# Mutations at the interface of a minibinder and RcdA

A methionine lies near the middle of the helical surface covered by this 90-residue minibinder. Its target is RcdA, the regulator of CtrA degradation from Alphaproteobacteria.

Target sequence: MTRKEISENEPVDARFLNKSYQEAMALTQDVAHYFEEQYAQPHNYRSEAGDEIFYASESLRISSCLMHVMSWFLVQKGVAAGEITREEAGAPKMRLGAKKICLVDVDPTKGNLPTALMHFLEKSQNLYRQVARMDRMVYGEIEDMDTNPVHQLMDRIQKNDGLD

Starting binder: MKKELRKDFIKLFKIVIKWGNFLSPREILEFVSHIISIFKYFPKDDEEFKIFLLEYEEEIDKMLKYPEDFSEEEIEEFFKELEKFLDKIE

A model of the two together, with the target as the first chain:
Amino acid sequence: MTRKEISENEPVDARFLNKSYQEAMALTQDVAHYFEEQYAQPHNYRSEAGDEIFYASESLRISSCLMHVMSWFLVQKGVAAGEITREEAGAPKMRLGAKKICLVDVDPTKGNLPTALMHFLEKSQNLYRQVARMDRMVYGEIEDMDTNPVHQLMDRIQKNDGLD
Amino acid sequence: MKKELRKDFIKLFKIVIKWGNFLSPREILEFVSHIISIFKYFPKDDEEFKIFLLEYEEEIDKMLKYPEDFSEEEIEEFFKELEKFLDKIE
Repeated sequence: MTRKEISENEPVDARFLNKSYQEAMALTQDVAHYFEEQYAQPHNYRSEAGDEIFYASESLRISSCLMHVMSWFLVQKGVAAGEITREEAGAPKMRLGAKKICLVDVDPTKGNLPTALMHFLEKSQNLYRQVARMDRMVYGEIEDMDTNPVHQLMDRIQKNDGLD
Repeated sequence: MKKELRKDFIKLFKIVIKWGNFLSPREILEFVSHIISIFKYFPKDDEEFKIFLLEYEEEIDKMLKYPEDFSEEEIEEFFKELEKFLDKIE
């Protein structure tokens, strides 16, 4: 994990990738510990009307950001380990899931959130934006789903289903 | 799969599974499906691991396709079984 992957082709990228992965994993572990503490202990802010739903939706957003970021890093580590090619890592399913869900800004009019949750939300979304920039730099622009009629139809079906 | 990569993968998998204690089990099922869909092709020289991932993917696909046939308690029990498997291969 601390060994630099220096190759004649990409010495700086491998070193930056490993450091960024370690920071992302640390954030993911901090969030996991936070969730465990919240589950084990009742909090008065969870008893306010409407705040439980708001808390749950933003907790899901944090989890989505971190899950997609960590998956992306593991794909890149797979490339470095020779388990997957760079071409395979560039396939649409391997790219960072750039869902509108991950980058929706928190709406402060919906209620109150604990300061710690807001802090984790900010950190998770900043990390997601950073990885999105890295993904674009390495693999190029993601194909625009709005220009594919089948993808547009599938998006409408998902939104109208609403049942999750 | 390389030892370090396998360890990192299992660590992420366990974190996501434990989020099912705090988030909707069905939402976590979708996360696990995503992770498996990506990583089932990584173990090019670990056929046993690949076979296990494909078997779990089939069960996950059933739970996602037929949500009325599976209770949240059944999904939680599936995650407990998956976690036990991850402990064995760690």

That methionine, the target's Met67, meets the binder's Phe31, His34 and Ile35 on helix 2, while helix 1 runs from the target's Lys77 and Tyr21 to its Phe35. All structures and outcomes here are computed predictions, and none has been measured.

Each heading lists the mutations made together in the binder. Each mutant is built from, and compared with, the working design, meaning the best one so far.

## Leucine 5 to asparagine, aspartate 8 to tryptophan, tryptophan 19 to tyrosine, isoleucine 38 to tyrosine

This mutant should bind far less avidly than the starting design. Originally, Leu5 rests on the target's Lys77, Gly78 and Glu83, Asp8 forms a salt bridge with its Lys77, Trp19 covers its Phe35, and Ile38 meets its Met94. The mutant cannot be placed reliably on the target, so no new contacts explain the loss.

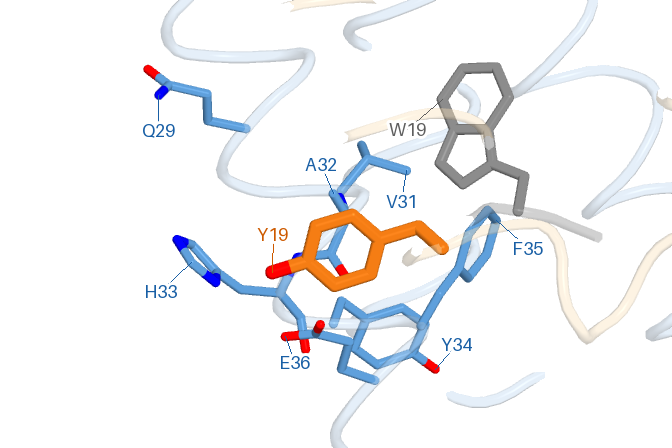
Tryptophan 19 to tyrosine, laid onto the earlier pose near target Ala32 and Phe35, with the old side chain gray, the new one orange and target residues blue. Each close-up shows one of several predicted models, with close polar atoms joined by dashes; a bond that most other predictions lack is treated as absent in the text.

## Phenylalanine 9 to methionine, lysine 11 to glutamate

Predicted target engagement improves. In helix 1, Met9 only grazes the target's Leu74, as phenylalanine did. Glu11 retains lysine's contact with the target's Met25 and adds a hydrogen bond to its Gln29, whose amide suits a carboxylate. Binder Lys44 also gains a backbone hydrogen bond to target Glu83. These bonds may help, though neither mutation is tested alone. Both enter the working design.

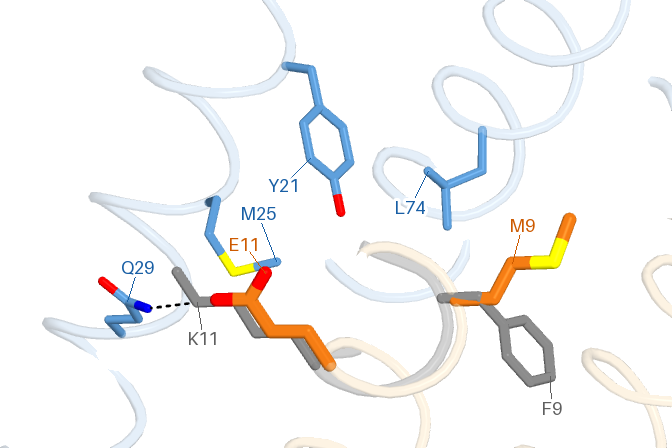
Lysine 11 to glutamate and phenylalanine 9 to methionine, with target Met25, Gln29 and Leu74.

## Isoleucine 35 to leucine, tyrosine 41 to aspartate

The computed binding outcome is a wash. In helix 2, Leu35 takes over isoleucine's contact with the target's Met67. Asp41 trades tyrosine's hydrogen bond to the target's Lys93, and its packing on Lys93 and Met94, for a salt bridge to that lysine. The exchange appears roughly even, and neither mutation is kept.

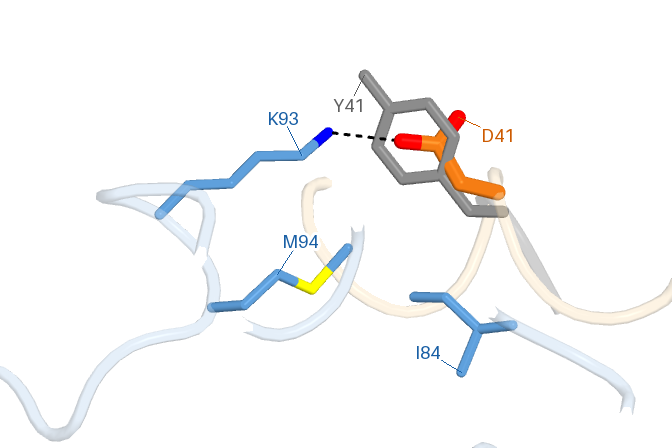
Tyrosine 41 to aspartate, with target Lys93 and Met94.

## Leucine 12 to phenylalanine, tyrosine 41 to aspartate, phenylalanine 42 to valine, phenylalanine 78 to alanine

These mutations leave predicted binding essentially unchanged and are set aside. Phe12 extends leucine's coverage of the target's Met70 and Leu74 to Thr28 and Met67. The smaller Val42 releases the target's Val75 and Gly78, keeps Ile84 and picks up Met94. Asp41 again pairs with target Lys93, while position 78, in helix 4, makes no lasting contact. Gains and losses in packing may cancel.

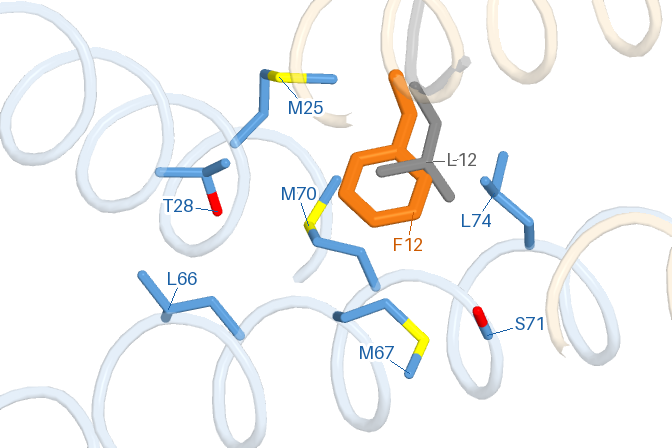
Leucine 12 to phenylalanine, with target Thr28, Met67, Met70 and Leu74.

## Tryptophan 19 to tyrosine, phenylalanine 22 to lysine

This mutant should bind less avidly than the working design. Tyr19 preserves tryptophan's contacts, reaches the target's Met67 and hydrogen-bonds to the backbone of its Thr28. Lys22, late in helix 1, still meets the target's Glu36 and Tyr39 but abandons Phe35, and binder Glu11 loses its contacts. Removing a ring from this aromatic patch is a plausible cause.

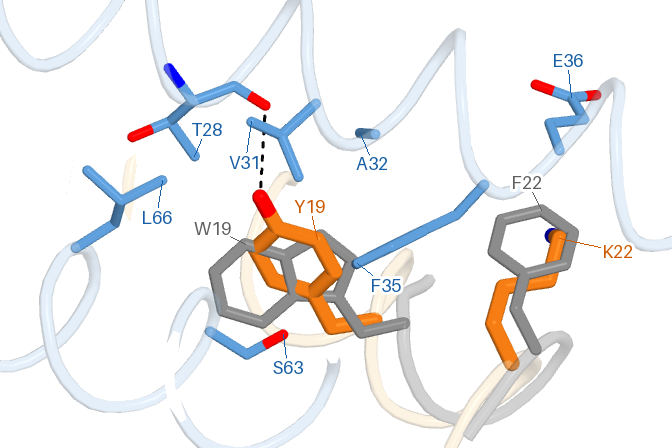
Tryptophan 19 to tyrosine and phenylalanine 22 to lysine, with target Thr28, Phe35 and Glu36.

## Leucine 23 to asparagine, isoleucine 38 to methionine, phenylalanine 42 to leucine, lysine 44 to valine

Predicted engagement falls sharply. The polar Asn23, in the first connecting loop, gives up the target's Phe35. Met38 adds target Ser71 to its Met94 contact, but Leu42 holds only target Ile84. Val44, in the next loop, forfeits both the salt bridge to target Glu88 and the backbone bond to Glu83. Valine at 42 was tolerated, so the loop mutations may matter more.

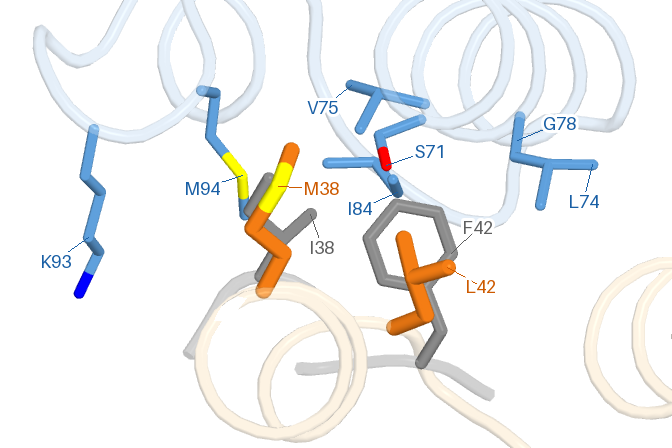
Phenylalanine 42 to leucine and isoleucine 38 to methionine, with target Ser71, Ile84 and Met94.

## Leucine 12 to isoleucine, isoleucine 35 to valine, serine 37 to isoleucine, phenylalanine 39 to leucine

The modelled outcome is a large loss. Ile12 keeps the target's Met70 and Leu74, and Ile37 merely brushes its Lys93. The shorter Val35 no longer reaches target Met67, and Leu39 loses target Leu74. Shrinking two side chains on helix 2 probably loosens the hydrophobic centre of the interface.

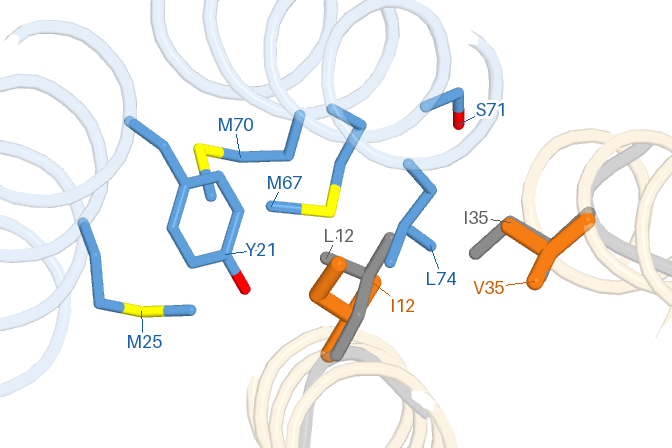
Leucine 12 to isoleucine and isoleucine 35 to valine, with target Met67, Met70 and Leu74.

## Aspartate 8 to asparagine, leucine 12 to valine, lysine 18 to glutamine, leucine 23 to isoleucine

These mutations have little effect on predicted binding and are not retained. Asn8 replaces the salt bridge to the target's Lys77 with a hydrogen bond, suggesting that the charge is dispensable. Val12 keeps the target's Met70 and Leu74 and adds Tyr21. Gln18 comes just within reach of target Ala32, while Ile23 touches target Phe35 more lightly than leucine did.

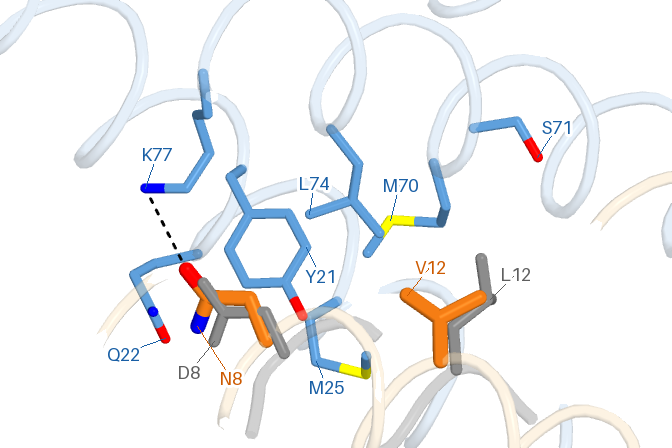
Aspartate 8 to asparagine and leucine 12 to valine, with target Tyr21, Leu74 and Lys77.

## Lysine 2 to aspartate, aspartate 8 to glutamine, phenylalanine 22 to tyrosine, glutamate 47 to lysine

This mutant should bind more avidly than the working design. Where Lys2 simply lay against the target's Glu83, Asp2 makes a backbone hydrogen bond to it and meets Ala81. Gln8 keeps the target's Tyr21 and Leu74 without the salt bridge, and Tyr22 preserves the ring's contacts with its Phe35, Glu36 and Tyr39. Position 47, in helix 3, stays clear of the target.

Binder His34 gains a hydrogen bond to target His68, but Glu11 and Lys44 lose theirs, so the contacts offer no single explanation. All four mutations are carried forward.

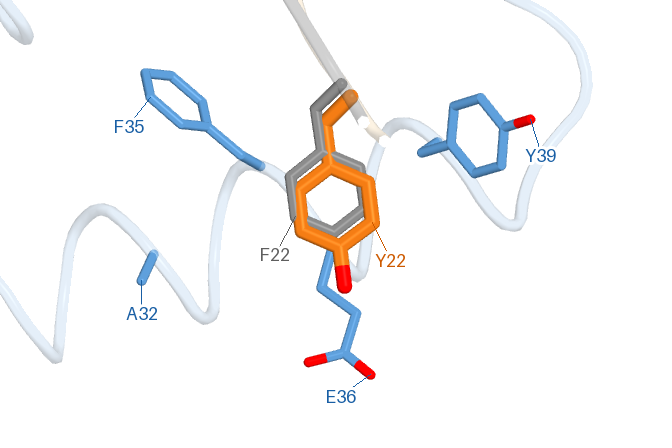
Phenylalanine 22 to tyrosine, with target Phe35, Glu36 and Tyr39.

## Histidine 34 to tyrosine, tyrosine 41 to aspartate

Predicted engagement is comparable to that of the working design, which stands. Tyr34, another polar aromatic, reproduces histidine's packing on the target's Met67 and His68 and its hydrogen bond to the latter. Asp41 exchanges target Met94 for the Lys93 salt bridge, again without evident benefit.

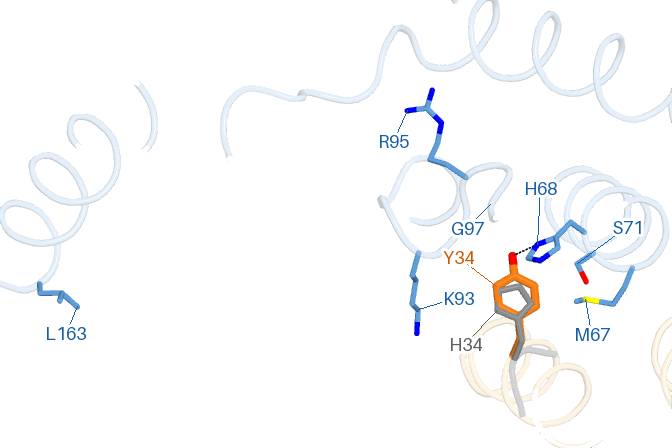
Histidine 34 to tyrosine, with target Met67 and His68.

## Tryptophan 19 to leucine, isoleucine 38 to valine

The computed result is even, and neither mutation is kept. Leu19 loses the target's Thr28 and Ser63 but holds Phe35 and gains Ala32. Val38 still reaches target Met94. Smaller hydrophobic residues appear sufficient at both positions.

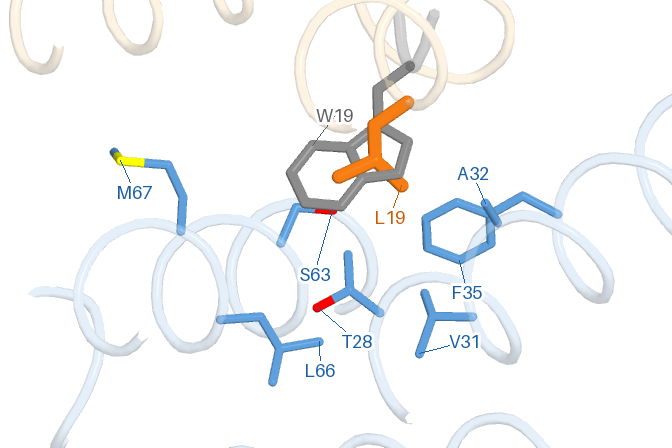
Tryptophan 19 to leucine, with target Thr28, Ala32, Phe35 and Ser63.

## Leucine 5 to methionine, glutamine 8 to leucine, isoleucine 15 to glutamine, isoleucine 38 to histidine

These mutations greatly weaken predicted binding, and the binder changes pose. Along the target, Met5 shifts from Lys77 and Glu83 toward Tyr21 and Met70, Leu8 from Tyr21 to Met25, Thr28 and Gln29, and Gln15 from Met25 and Thr28 to Phe35. His38 leaves target Met94 for His68 and Ser71. Polar groups at two formerly hydrophobic contacts may disfavor the original arrangement.

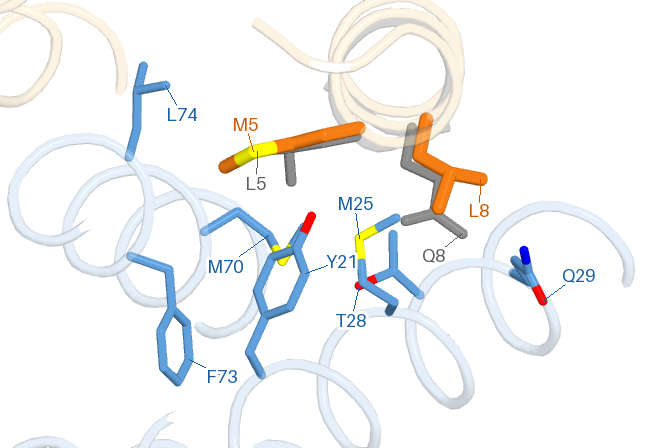
Leucine 5 to methionine and glutamine 8 to leucine, with the old binder laid onto the new pose near target Tyr21, Met25 and Met70.

## Methionine 1 to glutamate, leucine 12 to glutamine, leucine 23 to isoleucine, phenylalanine 42 to tyrosine

This mutant should bind far less avidly than the working design. Glu1 loses a faint contact with target Glu83, and Ile23 slips off target Phe35. Tyr42 keeps the target's Ile84 but trades Val75 and Gly78 for Glu83. Gln12 hydrogen-bonds to the target's Ser71 and Met67 backbone, yet these bonds may not repay the cost of placing an amide against its Met70 and Leu74.

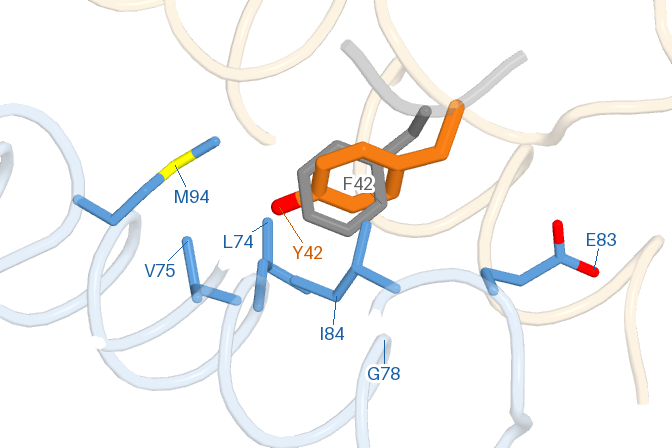
Phenylalanine 42 to tyrosine, with target Val75, Gly78, Glu83 and Ile84.

## Histidine 34 to tyrosine, isoleucine 38 to valine

Predicted engagement holds level, and the working design stays. Tyr34 still covers the target's Met67 and His68, this time without the hydrogen bond, and Val38 keeps target Met94. Packing seems to count for more than that bond.

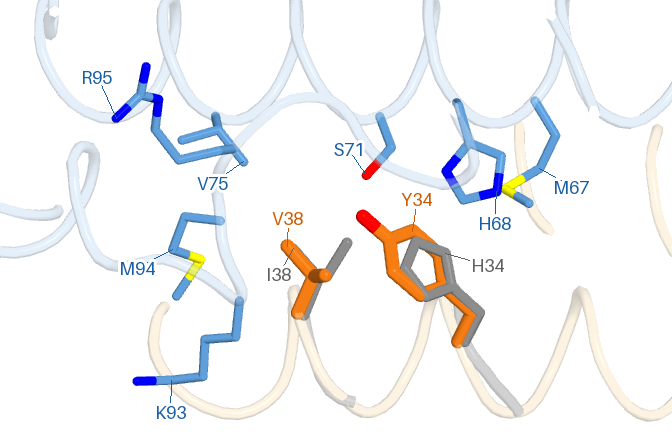
Histidine 34 to tyrosine and isoleucine 38 to valine, with target Met67, His68 and Met94.

## Leucine 5 to methionine, isoleucine 38 to histidine

The modelled binding outcome is a loss. Met5 retains the target's Lys77 and gains Gly78 but releases Leu74 and Glu83. His38 keeps target Met94, adds Val75 and hydrogen-bonds to the Lys93 backbone. Its polar ring may suit these hydrophobic neighbors poorly, although Met5 could equally be responsible.

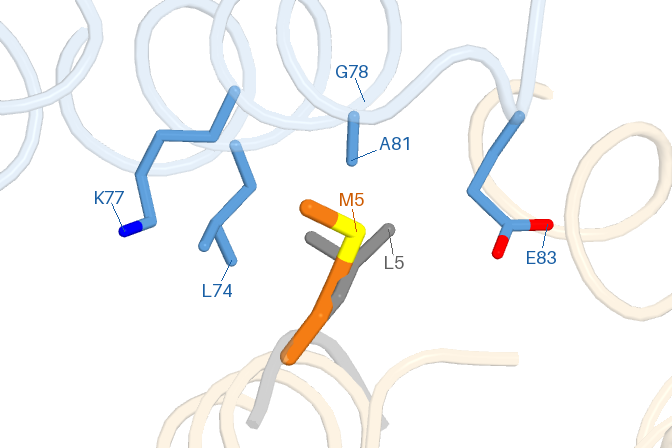
Leucine 5 to methionine, with target Leu74, Lys77 and Glu83.

## Glutamine 8 to phenylalanine, tryptophan 19 to serine, serine 37 to aspartate, isoleucine 38 to glycine

These mutations severely weaken predicted binding and alter the pose. Phe8 moves from the target's Tyr21 and Leu74 to Met25 and Gln29. Ser19 loses target Phe35, Gly38 exchanges target Met94 for a backbone bond to Ser71, and position 37 remains out of contact. Stripping away two hydrophobic side chains probably helps dislodge the binder.

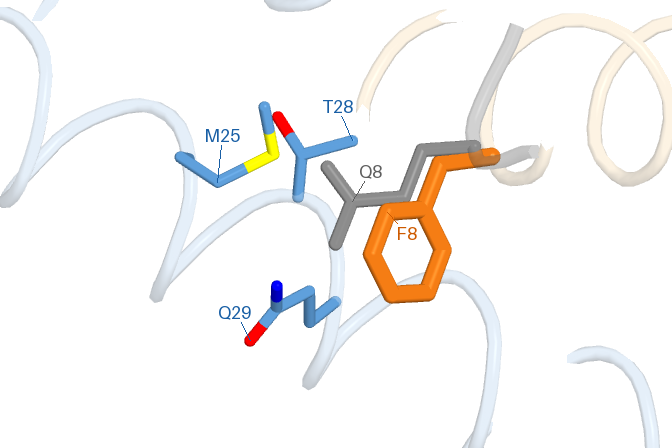
Glutamine 8 to phenylalanine, with the old binder laid onto the new pose near target Met25, Thr28 and Gln29.

## The final design and what the target favors

The best design carries Asp2, Gln8, Met9, Glu11, Tyr22 and Lys47. It is predicted to bind better than the starting design, with a confidently modelled interface.

Final binder: MDKELRKQMIELFKIVIKWGNYLSPREILEFVSHIISIFKYFPKDDKEFKIFLLEYEEEIDKMLKYPEDFSEEEIEEFFKELEKFLDKIE

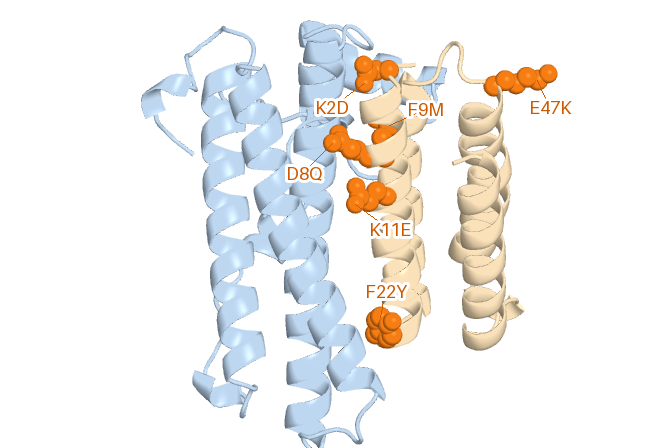
The final complex, with the target pale blue, the binder pale orange and side chains that differ from the start as orange spheres.

The predictions favor continuous hydrophobic coverage. Binder Phe31 and isoleucine or leucine at 35 cover the target's Met67, while Leu5, Phe39 and a nonpolar residue at 12 surround its Leu74. Ile15 meets target Met25 and Thr28. The target's Phe35 is best served by tryptophan or leucine at 19, an aromatic ring at 22 and leucine at 23. Isoleucine or valine at 38 suits target Met94, and Phe42 covers target Val75 and Ile84.

Polar residues fit at the margins: aspartate, asparagine or glutamine at 8 near target Tyr21, glutamate at 11, histidine or tyrosine at 34 beside target His68, and lysine at 44 near target Glu88. An added salt bridge to target Lys93 brings no predicted gain.

The predictions disfavor polar replacements at 12, 15, 23 and 38, large hydrophobic residues at 8, lysine at 22, and shrinking 35 and 39 together or 19 and 38 to serine and glycine. These warnings all come from combined mutations, so the cost of each alone remains uncertain.